Shaping a minibinder against ribonuclease VapC

The target is VapC, a ribonuclease from Pseudomonadota bacteria. The site is a mostly helical surface where leucines and alanines lie among polar side chains and loops.

Target sequence: MRYLDTSILVAALTREPRTEDMQDWLARQDADSLRVSDWVLTEFSAALSMKVRMAILTPGERATVLGAFAALRESSLSTLPVSSMDYRTAAHFADAHTSGLRAGDALHLAIAYNHGLNLCSLDKTLVAAAEPLGVNATLL

Starting minibinder, 71 residues: GKTVIEQMAEAKTLDELVAIALEGAKDDPDVSAKVEVMNQLRINAKETGTNEDNAKDAFYMDLLGEFRAAQ

Backbone model:
């Protein structure tokens, strides 16, 4: 079972250098095997808002992308709630990590850890942080 | 032959993607209705000069889920 961070979804649903790779990767996965979290929903919306501010997307294009993400979540992803335990585990990870782990990244690690999931990400720094914290992770 | 998903992955343009999806959905009225809405958005995007690559990426990921769920 895999936990997907936000980087995979942004790359698959908007134009980035890894878009085709992530679209192909997602098409090959069993839909029942993929998890995201409510934290990913927040980060995804924030990433799209930044792309609108940078004129990479128009507001209409953002609406289309948000609709596609909602459809993908309904058909192909399970969305995990974020629990109080996830926040506490994330705080512990931030305390234990020596290299300046971002709060949002700590939360991804905590969710994957608490659910026994393999964290999948395009972010090398996040994946590198996982191993010393005992979190299973795969760089895509 | 190639599945509908495989054909959509090889589409080079938004026009090609929508055409493949319309044919693939012809026997499913709910998916056909969704693709027809996408077709109207494609037509409007051409009139407004919106970046078709952005629409193509979003439509592909939406339709991937639809054609997988139909299996």
């Amino acid at each position: 079972m895999r936990y997907l961070d936000t980087s995979i979804l942004v790359a698959a649903l908007t134009r980035e250098p890894r878009t085709e790779d992530m679209q192909d990767w997602l098409a090959r996965q069993d839909a029942d095997s993929l998890r995201v979290s409510d934290w990913v929903l927040t980060e995804f919306s924030a990433a799209l808002s930044m792309k609108v501010r940078m004129a990479i997307l128009t507001p209409g294009e953002r609406a289309t992308v948000l609709g596609a993400f909602a459809a993908l979540r309904e058909s192909s992803l399970s969305t995990l709630p974020v629990s109080s335990m996830d926040y506490r585990t994330a705080a512990h990870f931030a305390d234990a990590h020596t290299s300046g782990l971002r709060a949002g990244d700590a939360l991804h690690l905590a969710i994957a850890y608490n659910h026994g999931l393999n964290l999948c990400s395009l972010d090398k720094t996040l994946v590198a942080a996982a191993e010393p914290l005992g979190v299973n992770a795969t760089l895509l | 032959g190639k599945t509908v998903i495989e054909q959509m992955a090889e589409a080079k343009t938004l026009d090609e993607l929508v055409a493949i999806a319309l044919e693939g959905a012809k026997d499913d009225p709910d998916v056909s209705a969704k693709v027809e809405v996408m077709n109207q958005l494609r037509i409007n995007a051409k009139e407004t000069g919106t970046n078709e690559d952005n629409a193509k990426d979003a439509f592909y990921m939406d339709l991937l889920g639809e054609f997988r769920a139909a299996q």

The binder meets this site mainly through its fourth helix and the loop leading into it. All structures and binding outcomes here come from computation, and none from measurement. Each round mutates the best design so far, called the parent.

Round 1: what happens with Asn51Asp in the binder's loop and Arg68Lys near the end of helix 4?

Prediction: The modelled interface deteriorates sharply, and the parent stays. Asn51's backbone hydrogen-bonds to target Glu61, while Arg68 bonds to the backbone of target Leu26 and Gln29. The variant has no reliable pose, so repulsion between the new aspartate and that glutamate is only a guess.

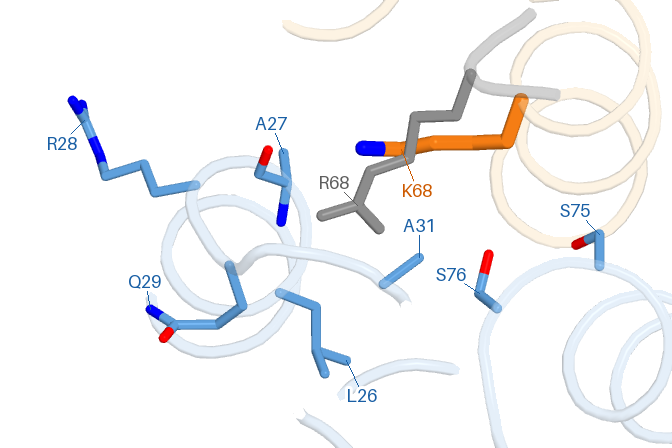
Arg68Lys overlaid on the parent's pose, with the old side chain gray, the new one orange and target residues, including Leu26 and Gln29, blue. Each close-up shows one of several predicted models, with close polar atoms joined by dashes; some don't hold up in repeat predictions, and the text doesn't count them.

Round 2: how do Asp57Lys and Glu66Asp, both in helix 4, fare?

Prediction: Predicted affinity falls steeply, and neither is kept. Asp57 forms a salt bridge with target Arg15 and a hydrogen bond with target Gln23, whereas Glu66 only grazes target Ser75. The variant cannot be placed confidently, but lysine would plausibly repel the arginine.

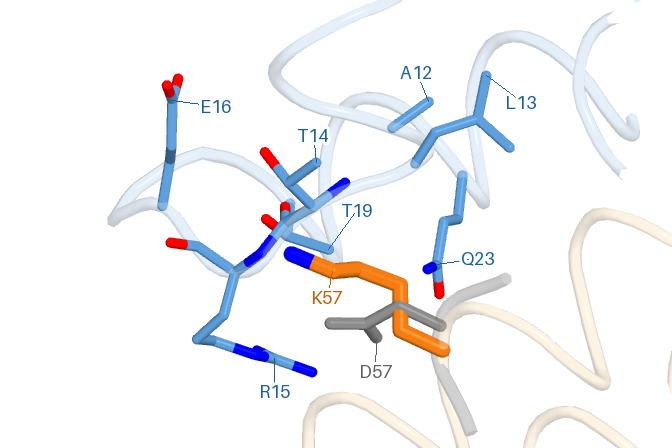
Asp57Lys overlaid on the parent's pose, near target Arg15 and Gln23.

Round 3: what about Ala58Leu and Glu66Arg in the same helix?

Prediction: The pair is expected to hurt badly and is dropped. Ala58 sits against target Thr64 and Val65, where leucine may be too bulky. With no dependable pose, the charge reversal at binder position 66 cannot be excluded as a cause.

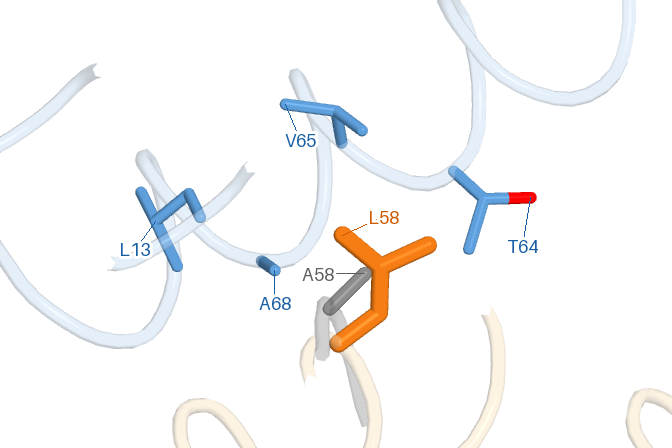
Ala58Leu beside target Thr64 and Val65.

Round 4: what follows from Asn54Leu, early in helix 4, with Arg68Lys?

Prediction: This variant is far inferior by the score, so the parent stands. Asn54 rests on target Leu57 and Glu61 and hydrogen-bonds to the latter. Leucine's side chain cannot make that bond, which may be why no convincing complex emerges.

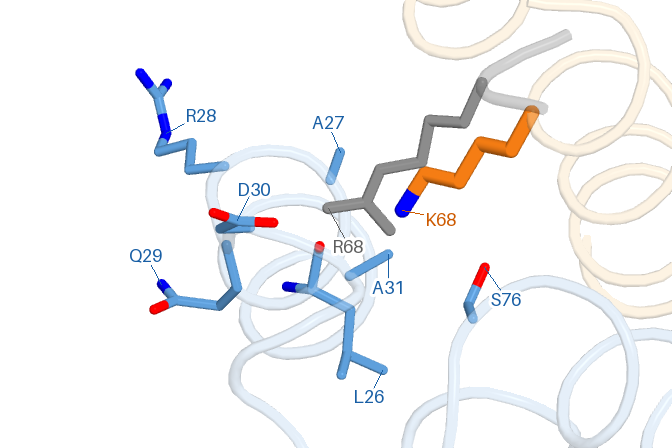
Arg68Lys overlaid on the parent's pose, near target Leu26 and Gln29.

Round 5: how does the binder respond to Asn54Ser and Asp57Asn?

Prediction: Together they are predicted to be very damaging and are discarded. Serine may be too short to reach target Glu61, and neutral asparagine cannot form a salt bridge with target Arg15. The pose is too uncertain to check either idea.

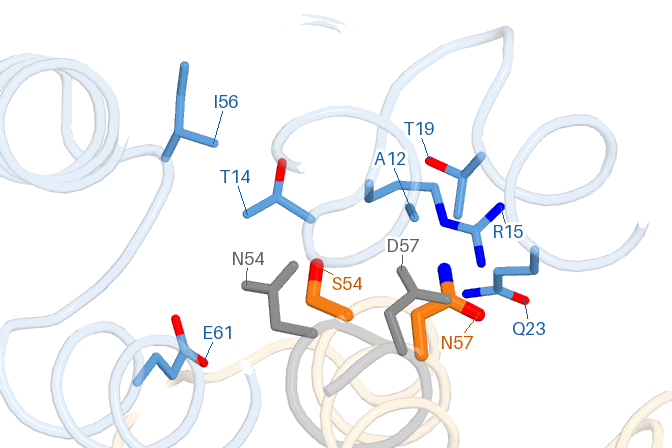
Asp57Asn and Asn54Ser overlaid on the parent's pose, with target Arg15, Gln23 and Glu61.

Round 6: what if helix 4 takes Asp57Asn, Phe59Ile, Tyr60Trp and Asp62Glu?

Prediction: Modelled affinity plunges, and none is kept. In the parent, Phe59, Tyr60 and Asp62 touch target Thr64, Gln23 and Ala68, respectively. Larger side chains at binder positions 60 and 62 might crowd the interface, but without a trustworthy pose the cause stays open.

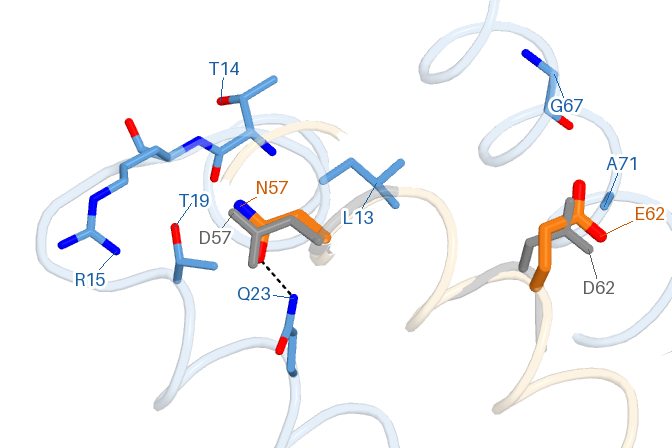
Asp57Asn and Asp62Glu with target Arg15, Gln23, Gly67 and Ala71.

Round 7: what do Thr50Gln in the loop and Glu66Ile in helix 4 do?

Prediction: Predicted affinity rises greatly, and this becomes the parent. Thr50 simply leaned on target Glu61. Gln50 keeps that contact and adds hydrogen bonds to target Thr64 and the backbone of target Gly60. Ile66 has no steady partner, so glutamine's longer reach is the likelier explanation, though the mutations are not separated.

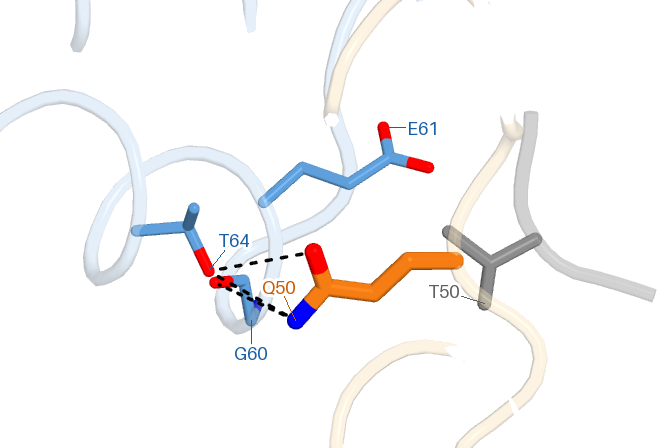
Thr50Gln with target Gly60, Glu61 and Thr64.

Round 8: what comes of Asp53Gln, early in helix 4, with Arg68Lys?

Prediction: The modelled interface improves, and both carry forward. Asp53 had no lasting contact, but Gln53 lies against target Arg15. Lys68 bonds to the target backbone at Ala27 and Gln29, where arginine used Leu26 and Gln29. Nearby, binder Gly65 gains a backbone hydrogen bond to target Ser76, and binder Ala69 meets target Ser75. Lysine's acceptance here suggests that its partner mutations drove the losses in rounds 1 and 4, although the parent differed.

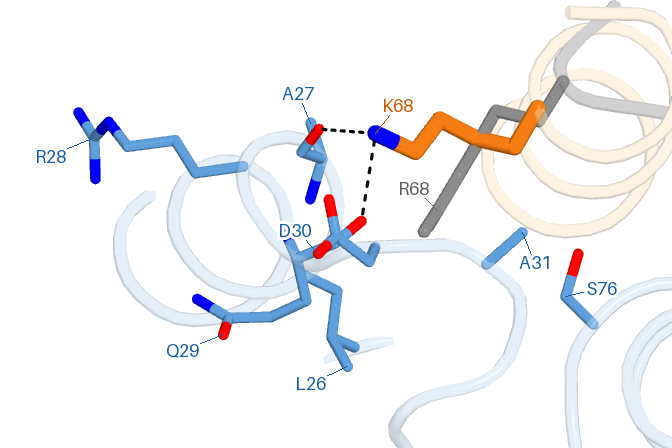
Arg68Lys with target Ala27, Gln29 and Ser76.

Round 9: how do Asn51Tyr in the loop and Met61Phe in mid-helix fare?

Prediction: They are expected to hurt severely and are left behind. Met61 nestles among target Ala12, Leu13, Gln23, Leu26 and Leu72. A rigid ring may not fit where flexible methionine does, but no credible pose is found, and the tyrosine could also contribute.

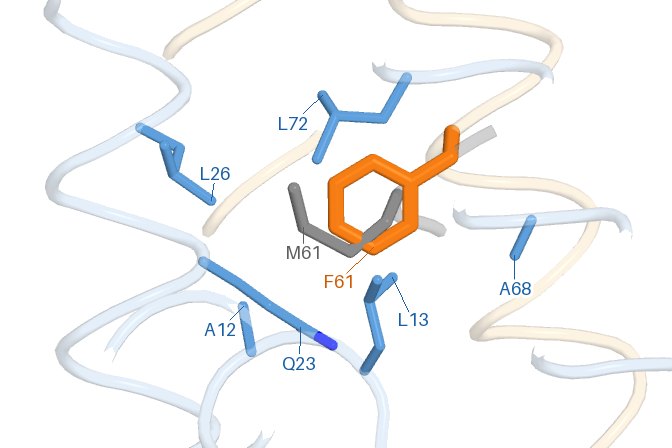
Met61Phe among target Ala12, Leu13, Leu26 and Leu72.

Round 10: what is the effect of Gln50Thr with Leu64Asp in helix 4?

Prediction: Computed affinity falls a long way, and the parent remains. Threonine presumably gives up Gln50's hydrogen bonds, while aspartate puts a charge where Leu64 covers the nonpolar target residues Leu26 and Ala27. Either could explain why the variant lacks a clear placement.

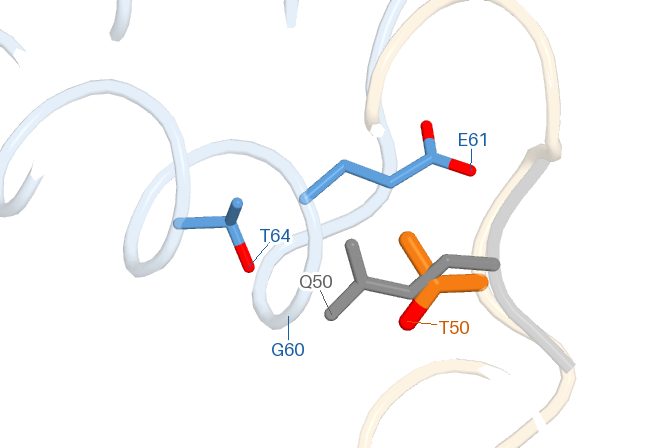
Gln50Thr overlaid on the parent's pose, with target Gly60, Glu61 and Thr64.

Round 11: what about Asp57Tyr with Met61Ile?

Prediction: The result is much inferior by the score and is set aside. Tyrosine removes the charge that pairs with target Arg15, and branched isoleucine may fit poorly against target Leu13 and Leu26. No firm pose distinguishes these possibilities.

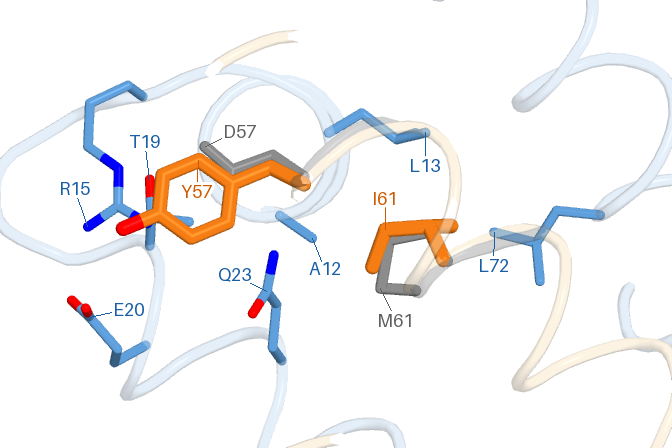
Met61Ile and Asp57Tyr overlaid on the parent's pose, near target Leu13, Arg15 and Gln23.

Round 12: what happens when Gln53Glu, Asp57Asn, Phe59Ile and Asp62Ala come together?

Prediction: The set is predicted to be advantageous and becomes the parent. Glu53 takes over the salt bridge to target Arg15, while Asn57 keeps the hydrogen bond to target Gln23. That handover may explain why Asp57Asn is accepted here, unlike in rounds 5 and 6. Ile59 only brushes the target, and Ala62 still touches target Ala68, now without a charge beside that nonpolar residue. Binder Met38, in helix 3, reaches target Ala71, and Ile66's backbone bonds to target Ser75, though Met61 loses target Leu72.

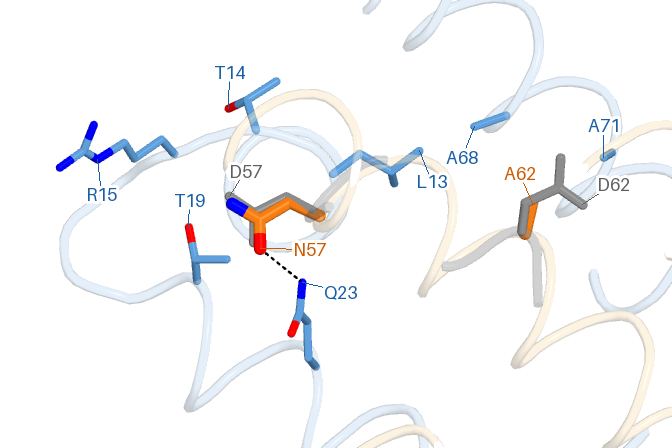
Asp57Asn and Asp62Ala with target Arg15, Gln23 and Ala68.

Round 13: how does the design take Asn51Asp and Glu53Gln?

Prediction: Predicted affinity is about level, so the parent is retained. Gln53 still touches target Arg15 but loses the salt bridge, which Asp51 picks up while keeping its backbone bond to target Glu61. The arginine's partner apparently can sit at several positions, and Asp51 is not always harmful, which weakens the guess in round 1.

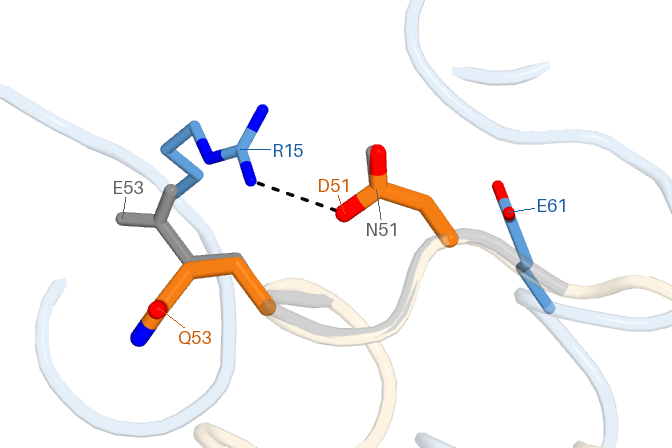
Asn51Asp and Glu53Gln with target Arg15 and Glu61.

Round 14: what do Asn57His and Lys68Val bring?

Prediction: They are predicted to be tolerated, with no real gain, and are not adopted. His57 lies against target Arg15 and Thr19 and bonds to target Gln23 through its own backbone. Val68 trades lysine's hydrogen bonds for contact with target Ala27. Binder Ile66 and Ala69 let go of target Ser75, while Met61 regains target Leu72 and binder Leu41 meets target Gly67, so gains and losses may cancel.

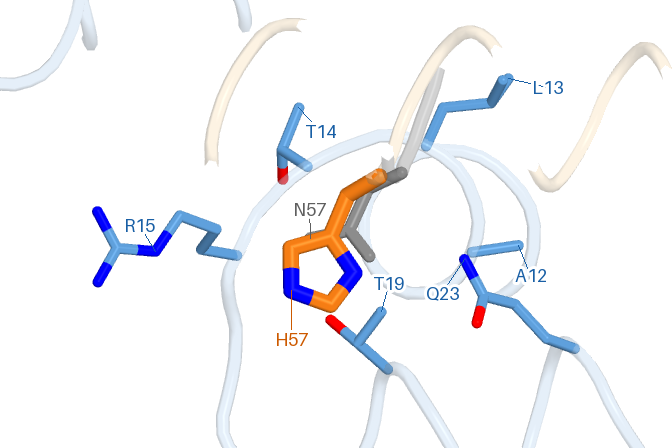
Asn57His with target Arg15, Thr19 and Gln23.

Round 15: what results from Glu53Trp and Tyr60His?

Prediction: The modelled interface holds roughly steady, and the parent is unchanged. Trp53 gives up the salt bridge but spreads over target Thr14, Arg15 and Thr19, its broad ring perhaps compensating. His60 loses tyrosine's contact with target Gln23, while Asn57 gains a bond to the backbone of target Ala12.

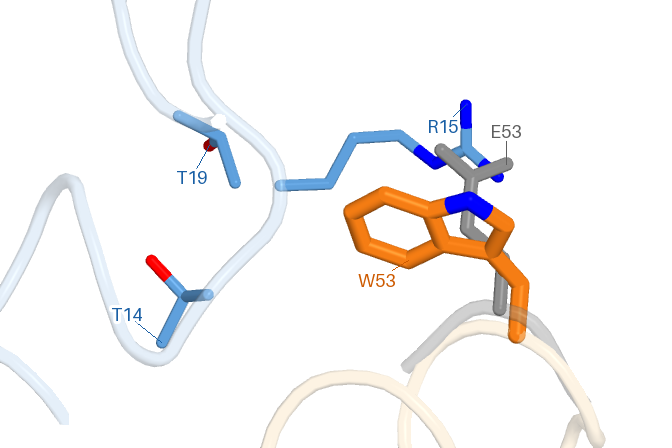
Glu53Trp with target Thr14, Arg15 and Thr19.

Round 16: how do Gln50Phe and Asn57Asp compare with the parent?

Prediction: They are far inferior by the score and are rejected. Asp57 restores its salt bridge to target Arg15, and binder Leu41 gains contacts. However, Phe50 touches target Glu61 and Thr64 without glutamine's hydrogen bonds, and Asn54 loses its hold on target Glu61. Losing this polar network probably outweighs the gains.

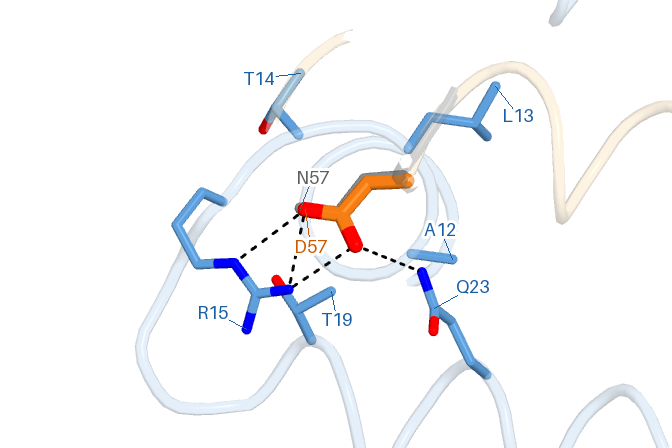
Asn57Asp with target Arg15 and Gln23.

Round 17: what about Leu64Tyr and Ala69Thr, late in helix 4?

Prediction: Predicted affinity drops heavily, so the parent stays. Tyr64 keeps contact with target Ala27 but swaps nonpolar contact with target Leu26 for a bond to its backbone. Thr69 shifts from target Ser75 to Ser76. Glu53's salt bridge and Ile66's backbone bond disappear, while Asn57 gains bonds to the target backbone. These mixed changes do not readily explain so large a loss.

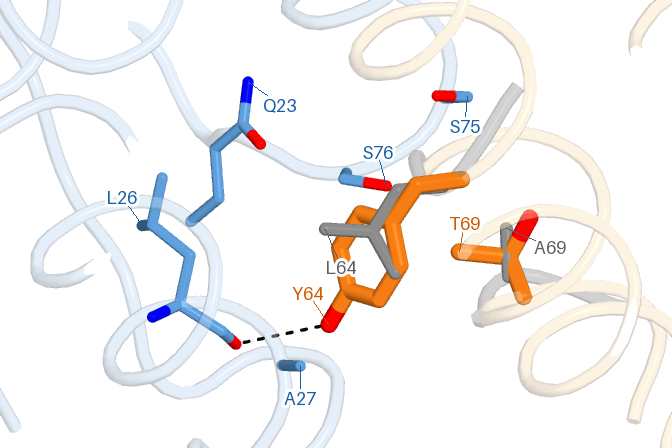
Leu64Tyr and Ala69Thr with target Leu26, Ala27, Ser75 and Ser76.

Round 18: what follows from Gln50Met, Met61Trp, Leu64Arg and Ile66Val?

Prediction: The combination is expected to hurt greatly and goes no further. Methionine lacks Gln50's hydrogen-bonding amide, while tryptophan adds bulk and arginine adds charge near target Leu26. With the pose unresolved, no single mutation can be blamed.

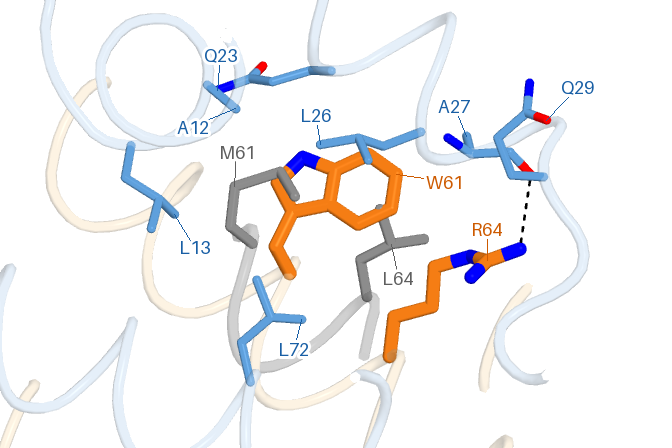
Met61Trp and Leu64Arg with target Leu13, Leu26 and Ala27.

Round 19: how do Ala58Glu and Lys68Met fare?

Prediction: The modelled interface deteriorates markedly, and neither is kept. Met68 touches target Leu26 and Ala31 but loses lysine's hydrogen bonds. Glu58 contacts target Thr64 as well as Val65, and Asn54 parts from target Glu61. Since Val68 was tolerated without those bonds, crowding at binder position 58 seems likelier, echoing round 3.

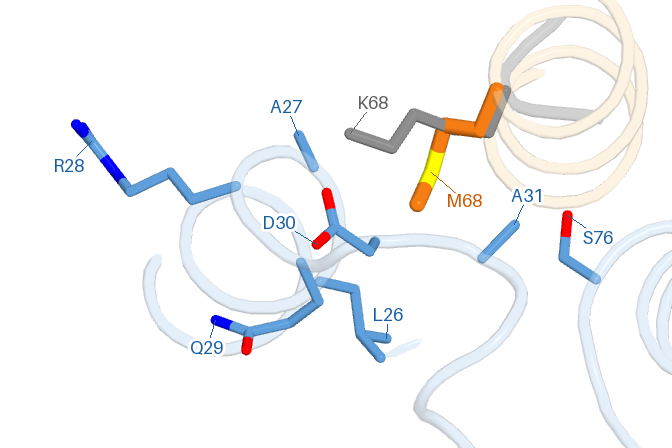
Lys68Met with target Leu26, Gln29 and Ala31.

The best design overall comes from round 12 and is far superior to the start by the score. Relative to the start, it carries Thr50Gln, Asp53Glu, Asp57Asn, Phe59Ile, Asp62Ala, Glu66Ile and Arg68Lys.

Final sequence: GKTVIEQMAEAKTLDELVAIALEGAKDDPDVSAKVEVMNQLRINAKETGQNEENAKNAIYMALLGIFKAAQ

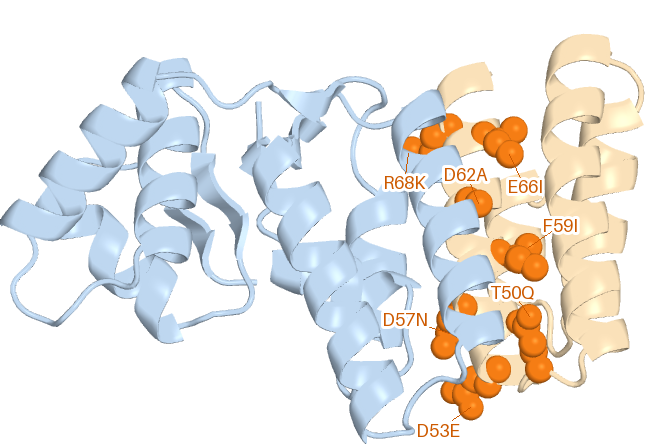
The final complex, with the target pale blue, the binder pale orange and side chains that differ from the start as orange spheres.

What does VapC want from a binder? The predictions favor a polar grip around target Gly60, Glu61 and Thr64, supplied by binder Gln50, Asn54 and the backbone of Asn51. They also favor a partner for target Arg15, with some freedom: an acid at binder position 53 or 51 serves, and a variant with Trp53 does about as well. With Glu53 present, binder position 57 accepts asparagine or histidine beside target Gln23.

Along helix 4, the predictions favor small Ala58 against target Val65, flexible Met61 against target Leu13 and Leu26, and nonpolar Leu64 over target Leu26 and Ala27. Binder position 68 is more forgiving, accepting lysine or valine. They argue against enlarging position 58, putting rings or branches at 61, placing charged or polar groups at 64, and removing the amides at 50 and 54. Because every variant changes more than one residue, each of these preferences remains an inference.